# Fitting an antibody to a polar surface on an Lrp/AsnC ligand binding domain

This site posed an awkward chemical problem: acids, bases, amides and histidines lay side by side across helices and loops, with little exposed hydrocarbon. Polar groups like these are already comfortable in water, so a binder has to replace the water it displaces with well-placed partners.

The target was an Lrp/AsnC ligand binding domain-containing protein from unclassified Theionarchaea, possibly just one domain of it, and the binder was an antibody Fv. Every structure and effect on binding here was computed by a structure prediction model, and none was measured.

Target: MLAFLLLVCEPGTEKELVKDLQHYEEITEMFVLYGEYDVVGKVEAPDLDRLNELIFEVRQHRNIRMTRTLIVMEG

Starting binder: VH: QVQLVQSGAEVKKPGASVKVSCKASGYTFTRYGMHWVRQAPGQRLEWMGWIQPKSGTTRYSQKFQDRVTITRDTSTTTAYMELSSLRSEDTAVYYCALSIPLGNLWVISIWGQGTMVTVSS VL: DIVMTQSPDSLAVSLGERATINCKSSQSLFSSNYQRNRLAWYQQKPGQPPNLLIYWADTRASGVPDRFSGSGSGTDFTLTISSLQAEDVAVYYCHQLDYDPETFGGGTKVEIK

Modelled complex:
């Protein structure tokens, strides 16, 4: 399943966050953004259970203020 | 058992290139990132870079960025490090190594046996 | 680059005595995300690759004997071997994994006095 993970984080913490998240095989692309969201990650997970586990692990980062998960229905 | 087996020792002349292979087995190859770290005789360990085998994302030490290329072939579960424009100071043992998540830290934990690369005129 | 400085360069310790190895980083390794320090310790014996001893500055890796402990925070870190044994003769390296490039200390050679 394909999803996009949108993150708002404390200013100046984006590089550390991206470095940590790039280790996950399910997170295939990551970008630092201008605007409302600071980081977007493309997620390819085998099922919803793994996606939820990954989101839980991502939320352990103390400098993340908000997460949004956009699950793709159709490409 | 997780195992990293590297290609054999190489002798090169200045200006040549070397490509070291690292065959991985005993785990899902795409799950863990592969690092390349070198050690000149009697010297400290020196991190060269890293690749995530699923995405192909790489990060390089700025010192090596112009000369190093890290790649992988998922069908053969093999990672590669190529270093070009070799100099005598590139004489070292080159290690591949895996980072594994320990307490949410991605830590280099499992190392290949090392590949000696000798650069001499 | 973050410079990692170890002291001493070599250390001779009697069997059963304490060995203390210091490591200083040129910048803080404290992660605000995890409230912990991104520092690891490795042991390397002649002709062998390094072995992980400590991660997060103070946490022993699986299978590492209790005599090994790590401490410190920010820029100053210590590896302690509480009762040196013959198999502990090796070179020890600290390693920061906070910033690219990841960097290692110069090493501390531990020998039996």
């Amino acid at each position: 399943m394909l999803a996009f993970l949108l993150l708002v984080c404390e200013p100046g913490t984006e590089k550390e966050l991206v470095k940590d998240l790039q280790h996950y095989e399910e997170i295939t692309e990551m970008f630092v953004l201008y605007g409302e969201y600071d980081v977007v990650g493309k997620v390819e997970a085998p099922d919803l259970d793994r996606l939820n586990e990954l989101i839980f692990e991502v939320r352990q980062h103390r400098n993340i203020r908000m997460t949004r998960t956009l699950i793709v229905m159709e490409g | 058992q997780v195992q990293l087996v590297q290609s054999g020792a190489e002798v090169k002349k200045p200006g040549a290139s070397v490509k070291v292979s690292c065959k991985a087995s005993g785990y899902t190859f795409t799950r863990y990132g592969m690092h390349w770290v070198r050690q000149a005789p009697g010297q400290r360990l020196e991190w060269m870079g890293w690749i995530q085998p699923k995405s192909g994302t790489t990060r390089y030490s700025q010192k090596f960025q112009d000369r190093v290329t890290i790649t992988r072939d998922t069908s053969t579960t093999t990672a590669y490090m190529e270093l070009s424009s070799l100099r005598s100071e590139d004489t070292a043992v080159y290690y591949c190594a895996l980072s594994i998540p320990l307490g949410n830290l991605w830590v280099i934990s499992i190392w290949g046996q090392g590949t000696m690369v000798t650069v001499s005129s | 680059d973050i410079v990692m400085t170890q002291s001493p360069d070599s250390l001779a310790v009697s069997l059963g005595e304490r060995a203390t190895i210091n490591c200083k980083s040129s910048q803080s390794l404290f992660s605000s995300n995890y409230q912990r320090n991104r520092l690891a310790w490795y042991q390397q014996k002649p002709g062998q690759p390094p072995n992980l001893l400590i991660y997060w500055a103070d946490t022993r890796a699986s299978g590492v004997p209790d005599r090994f402990s790590g401490s410190g925070s920010g820029t100053d870190f210590t590896l302690t071997i509480s009762s040196l044994q013959a198999e502990d003769v090796a070179v020890y390296y600290c390693h920061q994994l906070d910033y690219d490039p990841e960097t290692f200390g110069g090493g501390t050679k531990v020998e039996i006095k």

Numbering runs sequentially along each chain, without an antibody numbering scheme. Each step was made on the running best and compared with it.

## CDR-L3 and the heavy-chain loops near target E25

Step 1 was light-chain D100P, at an aspartate that formed a salt bridge with target K19. Compared with the running best, it produced much looser predicted binding, and the model could not place the antibody reliably. Proline removes the charge and restricts the backbone, and either could have been responsible.

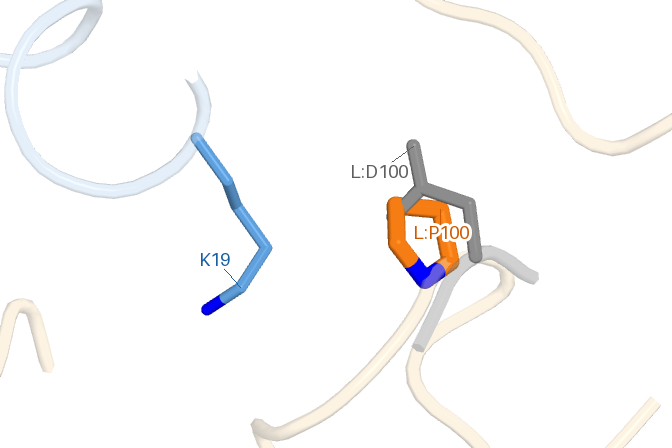
Light-chain D100P beside target K19, with the old side chain in gray, the new one in orange and the target in blue. Each close-up shows one of several predicted models, with close polar atoms joined by dashes; the description keeps to bonds found in a majority of the models.

Step 2 combined heavy-chain R31K+Q52S. R31 only grazed target H23 and E25, whereas Q52 rested against both. The variant was thought to leave the binder far less able to bind. No trustworthy complex emerged, and this step alone could not assign the loss to either substitution.

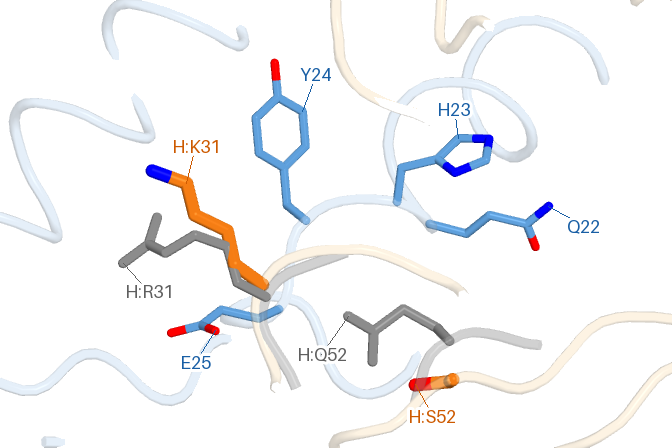
Heavy-chain R31K+Q52S with target Q22, H23, Y24 and E25.

Step 3, heavy-chain T30I, replaced a threonine hydrogen-bonded to target E25. Per the model, it probably impaired recognition. Isoleucine only brushed E25, and although heavy-chain R31 settled against that glutamate, heavy-chain T57 left target Q22 and light-chain N33 left target E16. Losing the hydroxyl presumably deprived the carboxylate of a good partner.

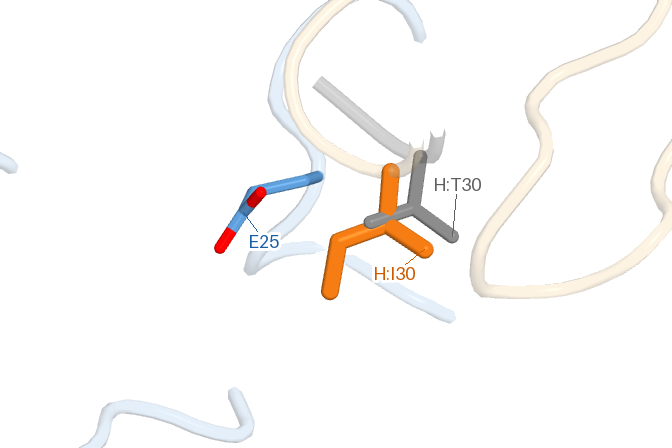
Heavy-chain T30I next to target E25.

Step 4, heavy-chain T30E, exchanged the same hydrogen-bonding threonine for an acid. Predicted binding was looser than in the running best. The glutamate scarcely met target E25, and the contact between heavy-chain T57 and target Q22 disappeared. A carboxylate normally cannot donate a hydrogen bond and would be expected to repel E25.

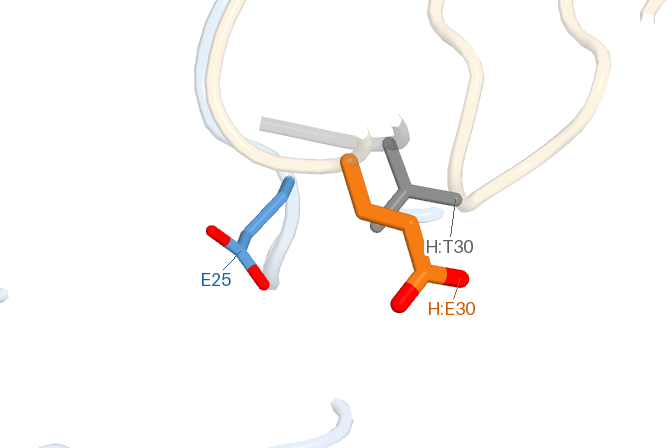
Heavy-chain T30E next to target E25.

## CDR-L1 and CDR-H2

Step 5 was light-chain N33E. The asparagine hydrogen-bonded to target E16 and N63, lay against H61, and bonded to the backbone of R62 and N63. The variant was thought to be less able to bind. Glutamate kept only a hydrogen bond to H61 and contact with H61 and R62, while light-chain Y34 lost H61. A short amide that both donates and accepts hydrogen bonds seemed to suit this spot better than a longer acid.

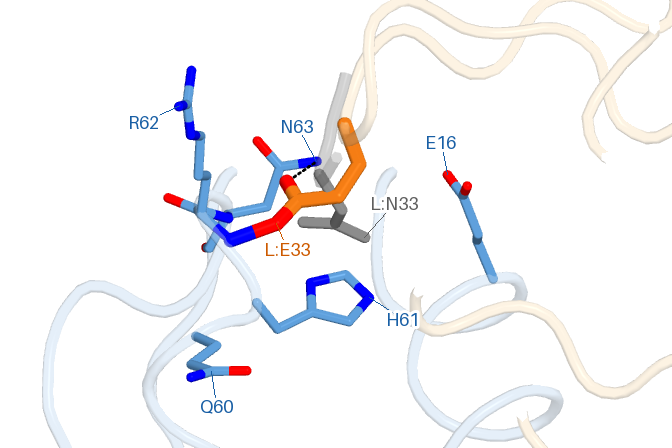
Light-chain N33E among target E16, Q60, H61, R62 and N63.

Step 6 paired heavy-chain K54P with light-chain S31T. K54 leaned on target E25, and S31 hydrogen-bonded to target E16. Per the model, the pair probably impaired recognition severely, and the binding mode became uncertain. Proline may have distorted CDR-H2, or the added methyl may have crowded CDR-L1, but neither was tested alone.

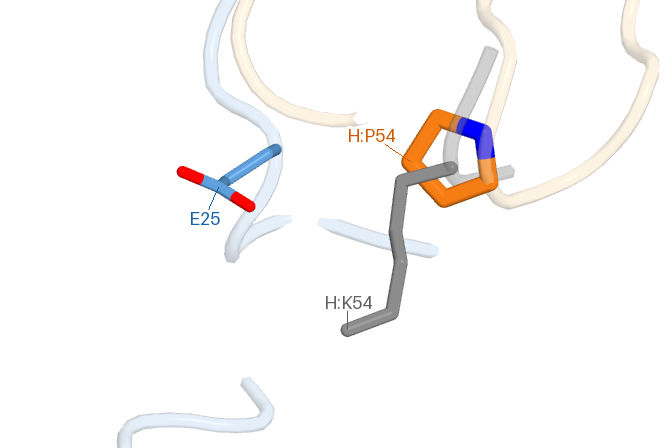
Heavy-chain K54P near target E25, with the variant laid onto the earlier design's pose.

Step 7, heavy-chain S55T, added a methyl to a serine lying against target T28. This produced looser predicted binding. Threonine still touched T28, and the only loss was distant, where light-chain N33 fitted less closely against target E16. The local contacts did not explain the result.

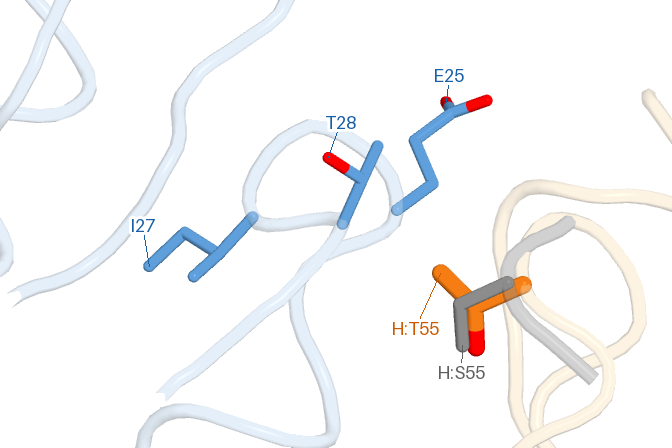
Heavy-chain S55T with target E25, I27 and T28.

Step 8 combined light-chain S32Y+Y34K. S32 hydrogen-bonded to target N63, while Y34 lay against target H61 and hydrogen-bonded to it. The variant was thought to leave the binder less able to bind. Y32 found no lasting partner, and K34 touched H61 without the hydrogen bond. Light-chain N33 lost target E16 and gained R62, and light-chain E102 formed a salt bridge with target K19. The lost hydrogen bonds plausibly outweighed the gains, though the two substitutions could not be separated.

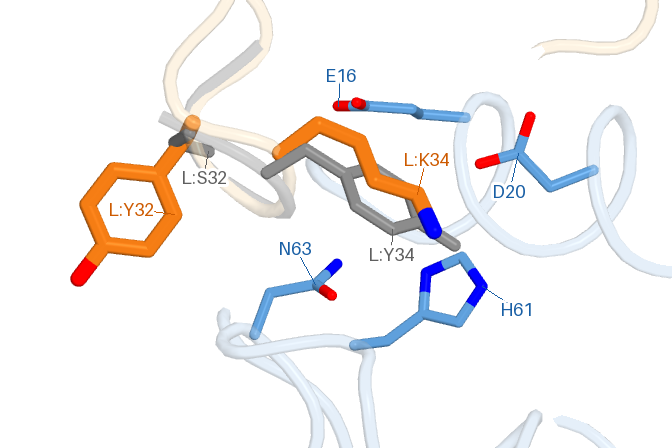
Light-chain S32Y+Y34K with target E16, D20, H61 and N63.

## Around target E25 and H61

Step 9, heavy-chain T30R, put a base in place of the threonine bonded to target E25. Per the model, it probably impaired recognition. Arginine did form a salt bridge with E25, but the backbone hydrogen bond from light-chain L97 to target K19 was lost. With hydrophobic, acidic and basic replacements all faring worse, this position appeared to prefer a small hydroxyl-bearing side chain.

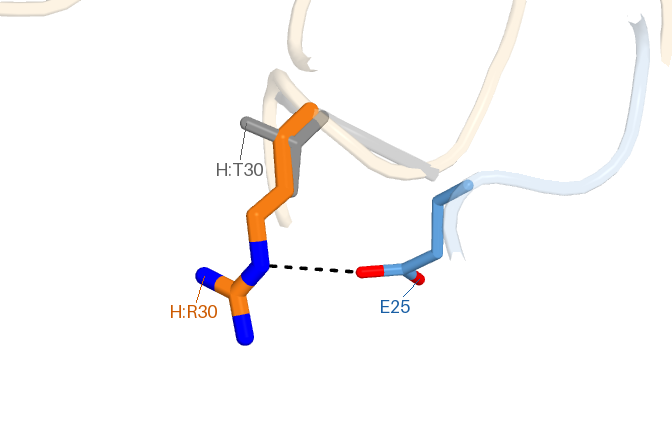
Heavy-chain T30R next to target E25.

Step 10 was light-chain Y34R, at the tyrosine that touched and hydrogen-bonded to target H61. Predicted binding was roughly equivalent to the running best, so the substitution was not kept. Arginine preserved both interactions and added a salt bridge to target D20. Its flat guanidinium may have stood in for the ring, with the exposed ion pair adding little.

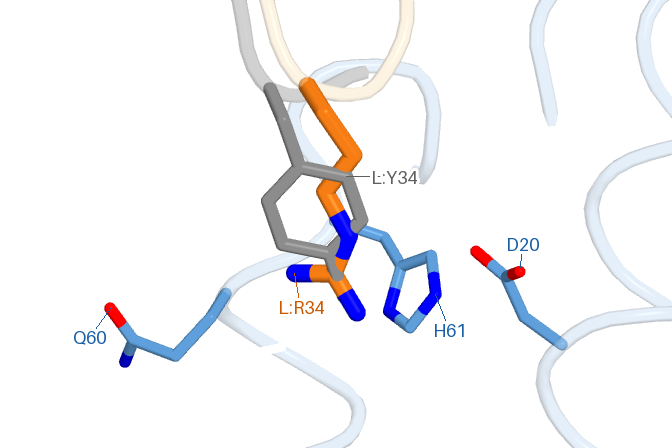
Light-chain Y34R with target D20, Q60 and H61.

Step 11 tested heavy-chain Q52S alone, shortening the glutamine that rested on target H23 and E25. The variant was thought to be far less able to bind, and the model found no dependable placement. Serine was probably too short to fill the space. This substitution was therefore enough to account for the loss in step 2.

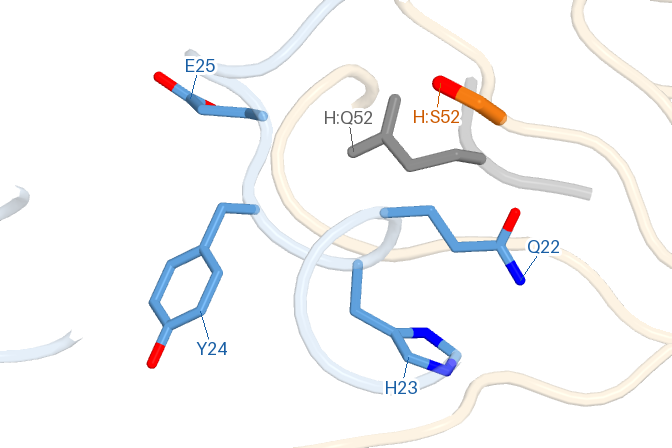
Heavy-chain Q52S with target Q22, H23, Y24 and E25.

## CDR-H3 and the light-chain loops

Step 12 was heavy-chain G103D, at a CDR-H3 glycine with no persistent target contact. Per the model, it probably enhanced recognition, and it became the running best. The aspartate made no persistent contact either. Elsewhere, light-chain E102 gained a salt bridge with target K19, and heavy-chain T57 left target Q22. Those same changes occurred in step 8, so they did not explain the gain. Replacing a flexible glycine may have steadied the loop.

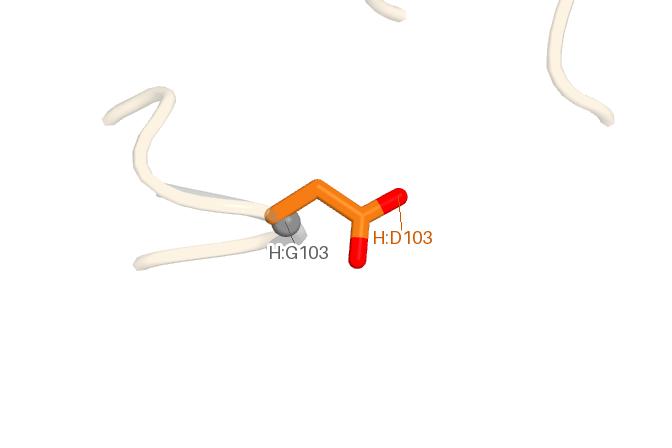
Heavy-chain G103D, with no target residue close enough to be drawn.

Step 13 combined light-chain Y34R+L97T. Y34 now touched target Q60 as well as bonding to H61, and L97 only skimmed target K19. The pair produced tighter predicted binding and was carried forward. R34 hardly reached Q60, but T97 made a backbone hydrogen bond to K19. Heavy-chain Q52 bonded to the backbone of target H23, and heavy-chain T57 and N104 met target Q22 and Q60 respectively, while light-chain S31 and N33 let go of target E16. The antibody seemed to have reseated itself. The neutral result of step 10 made L97T a tempting explanation, but the background differed and L97T was never tried alone.

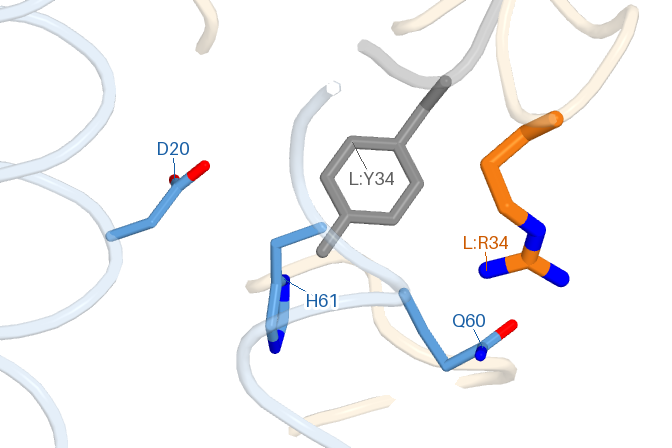
Light-chain Y34R with target D20, Q60 and H61.

Step 14 was light-chain R38S. In the running best, this arginine hydrogen-bonded to the backbone of target H61, close to the like charge of target R62. The variant was thought to be less able to bind. Serine had no stable contact, heavy-chain N104 lost target Q60 and H61, and heavy-chain W106 lost its bond to the backbone of target D20. New bonds from light-chain N33 to the backbone of target H61 and I64 did not compensate. The arginine's reach was apparently worth the nearby repulsion.

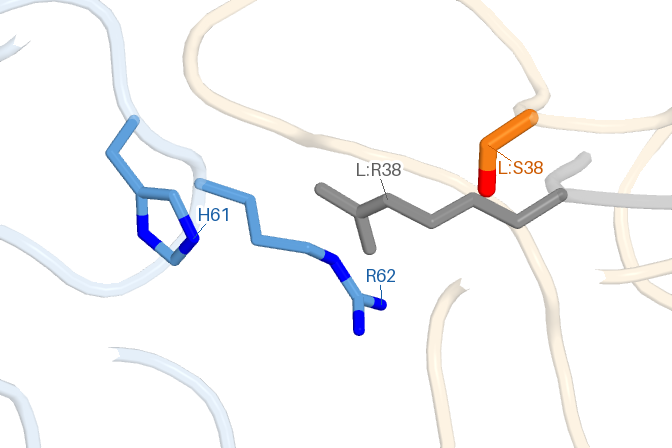
Light-chain R38S near target H61 and R62.

## Heavy-chain position 31 and light-chain position 34

Step 15, heavy-chain R31E, reversed the charge of an arginine in glancing contact with target H23 and E25. Per the model, it probably impaired recognition greatly, and no reliable complex was obtained. Repulsion from E25 was the likely cause, a reminder that charge acts beyond direct contact.

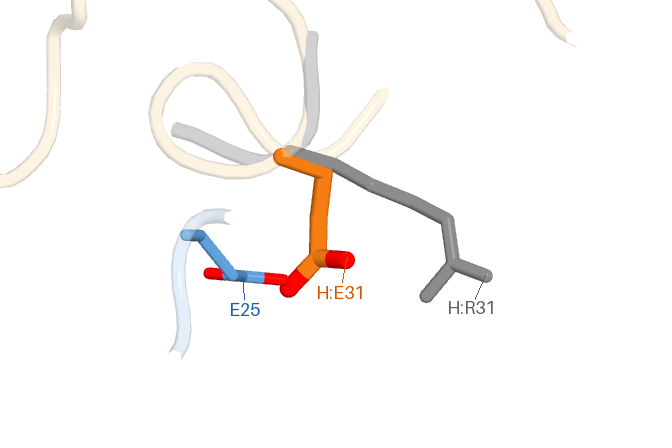
Heavy-chain R31E near target E25, with the variant laid onto the earlier design's pose.

Step 16 was light-chain R34F, replacing the arginine that hardly reached target Q60. It produced tighter predicted binding and became the running best. Phenylalanine lay against target Q60 and H61, and light-chain S31 and N33 regained their hydrogen bonds to target E16. Heavy-chain N104 and W106 gave up some contact around target H61 and D20. A broad, rigid ring probably seated CDR-L1 better, even without a hydrogen bond of its own.

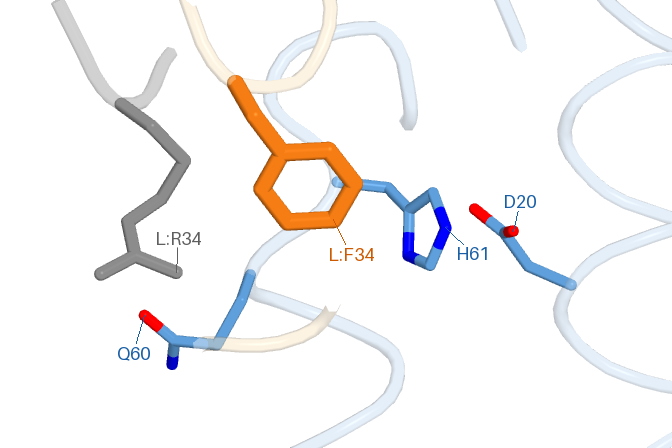
Light-chain R34F with target D20, Q60 and H61.

Step 17, light-chain F34N, swapped the ring resting on target Q60 and H61 for a small amide. The variant was thought to be far less able to bind. Asparagine bonded to the backbone of Q60, and light-chain D98 gained a salt bridge with target R62. However, light-chain S31 lost target E16, heavy-chain S55 lost target T28, and heavy-chain W106 lost its bond to target D20. The small side chain presumably covered too little surface to hold the antibody's orientation.

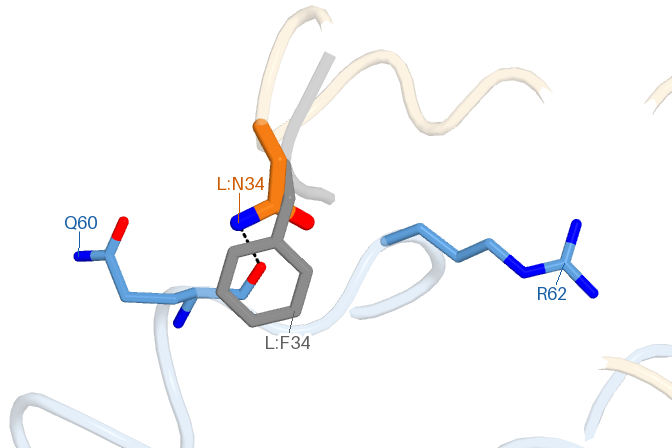
Light-chain F34N with target Q60 and R62, with the old binder laid onto the new pose.

Step 18 was heavy-chain R31K, at an arginine that now formed a salt bridge with target E25 while lying near target R50. Per the model, it probably left recognition intact, and the running best was unchanged. Lysine only grazed target H23 and E25. Together with R31E, this suggested that the sign of the charge mattered more than the particular salt bridge.

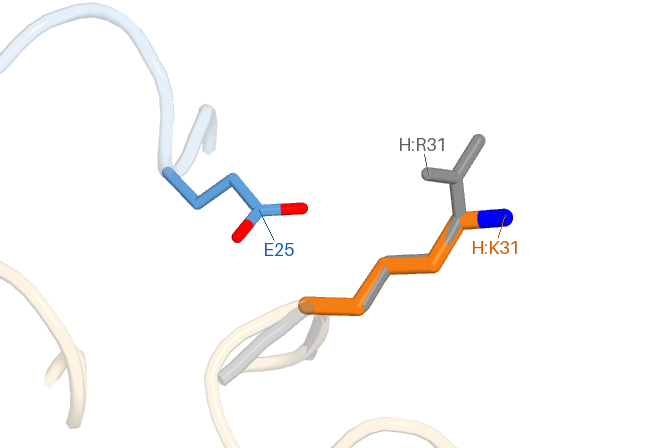
Heavy-chain R31K next to target E25.

## The resulting interface

The overall best was the design from step 16, which differed from the start by heavy-chain G103D and light-chain Y34F+L97T. Its predicted binding was far better than the start's, and its interface was modelled with confidence.

Final binder: VH: QVQLVQSGAEVKKPGASVKVSCKASGYTFTRYGMHWVRQAPGQRLEWMGWIQPKSGTTRYSQKFQDRVTITRDTSTTTAYMELSSLRSEDTAVYYCALSIPLDNLWVISIWGQGTMVTVSS VL: DIVMTQSPDSLAVSLGERATINCKSSQSLFSSNFQRNRLAWYQQKPGQPPNLLIYWADTRASGVPDRFSGSGSGTDFTLTISSLQAEDVAVYYCHQTDYDPETFGGGTKVEIK

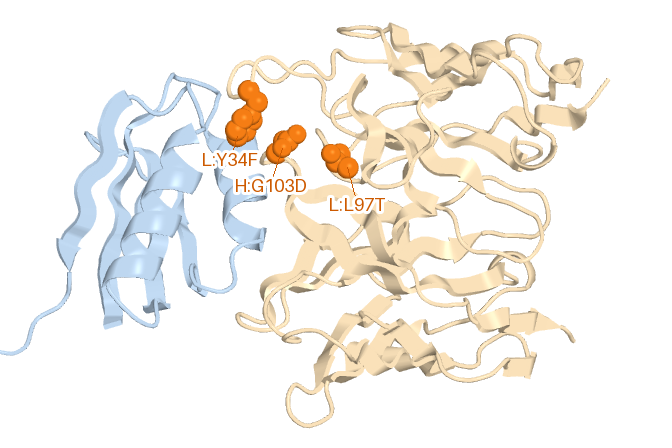
The whole final complex, with the target in pale blue, the binder in pale orange and the side chains that differ from the start as orange spheres.

## What this target wanted

Around target H23 and E25, the predictions favored a small hydroxyl at heavy-chain 30, a positive charge at 31 and the reach of glutamine at 52. Serine was preferred to threonine at heavy-chain 55. Heavy-chain W50 and W106 covered target Q22 to Y24 but were never varied.

Around target E16, D20 and Q60 to N63, they favored asparagine at light-chain 33, flanked by a broad side chain at 34, with phenylalanine doing best. They also favored arginine at light-chain 38, which ended up bridging target E16 and D20. Facing target K19, the best design kept the acid at light-chain 100 and had threonine at 97, whose own contribution remained unproven. Aspartate at heavy-chain 103 helped in the model without a steady contact of its own.

The predictions argued against acids near target E25 or at light-chain 33, against shortening heavy-chain 52 or light-chain 34 and 38, and against proline at light-chain 100. They also gave little reason to chase salt bridges for their own sake, since several new ones appeared without improving predicted binding.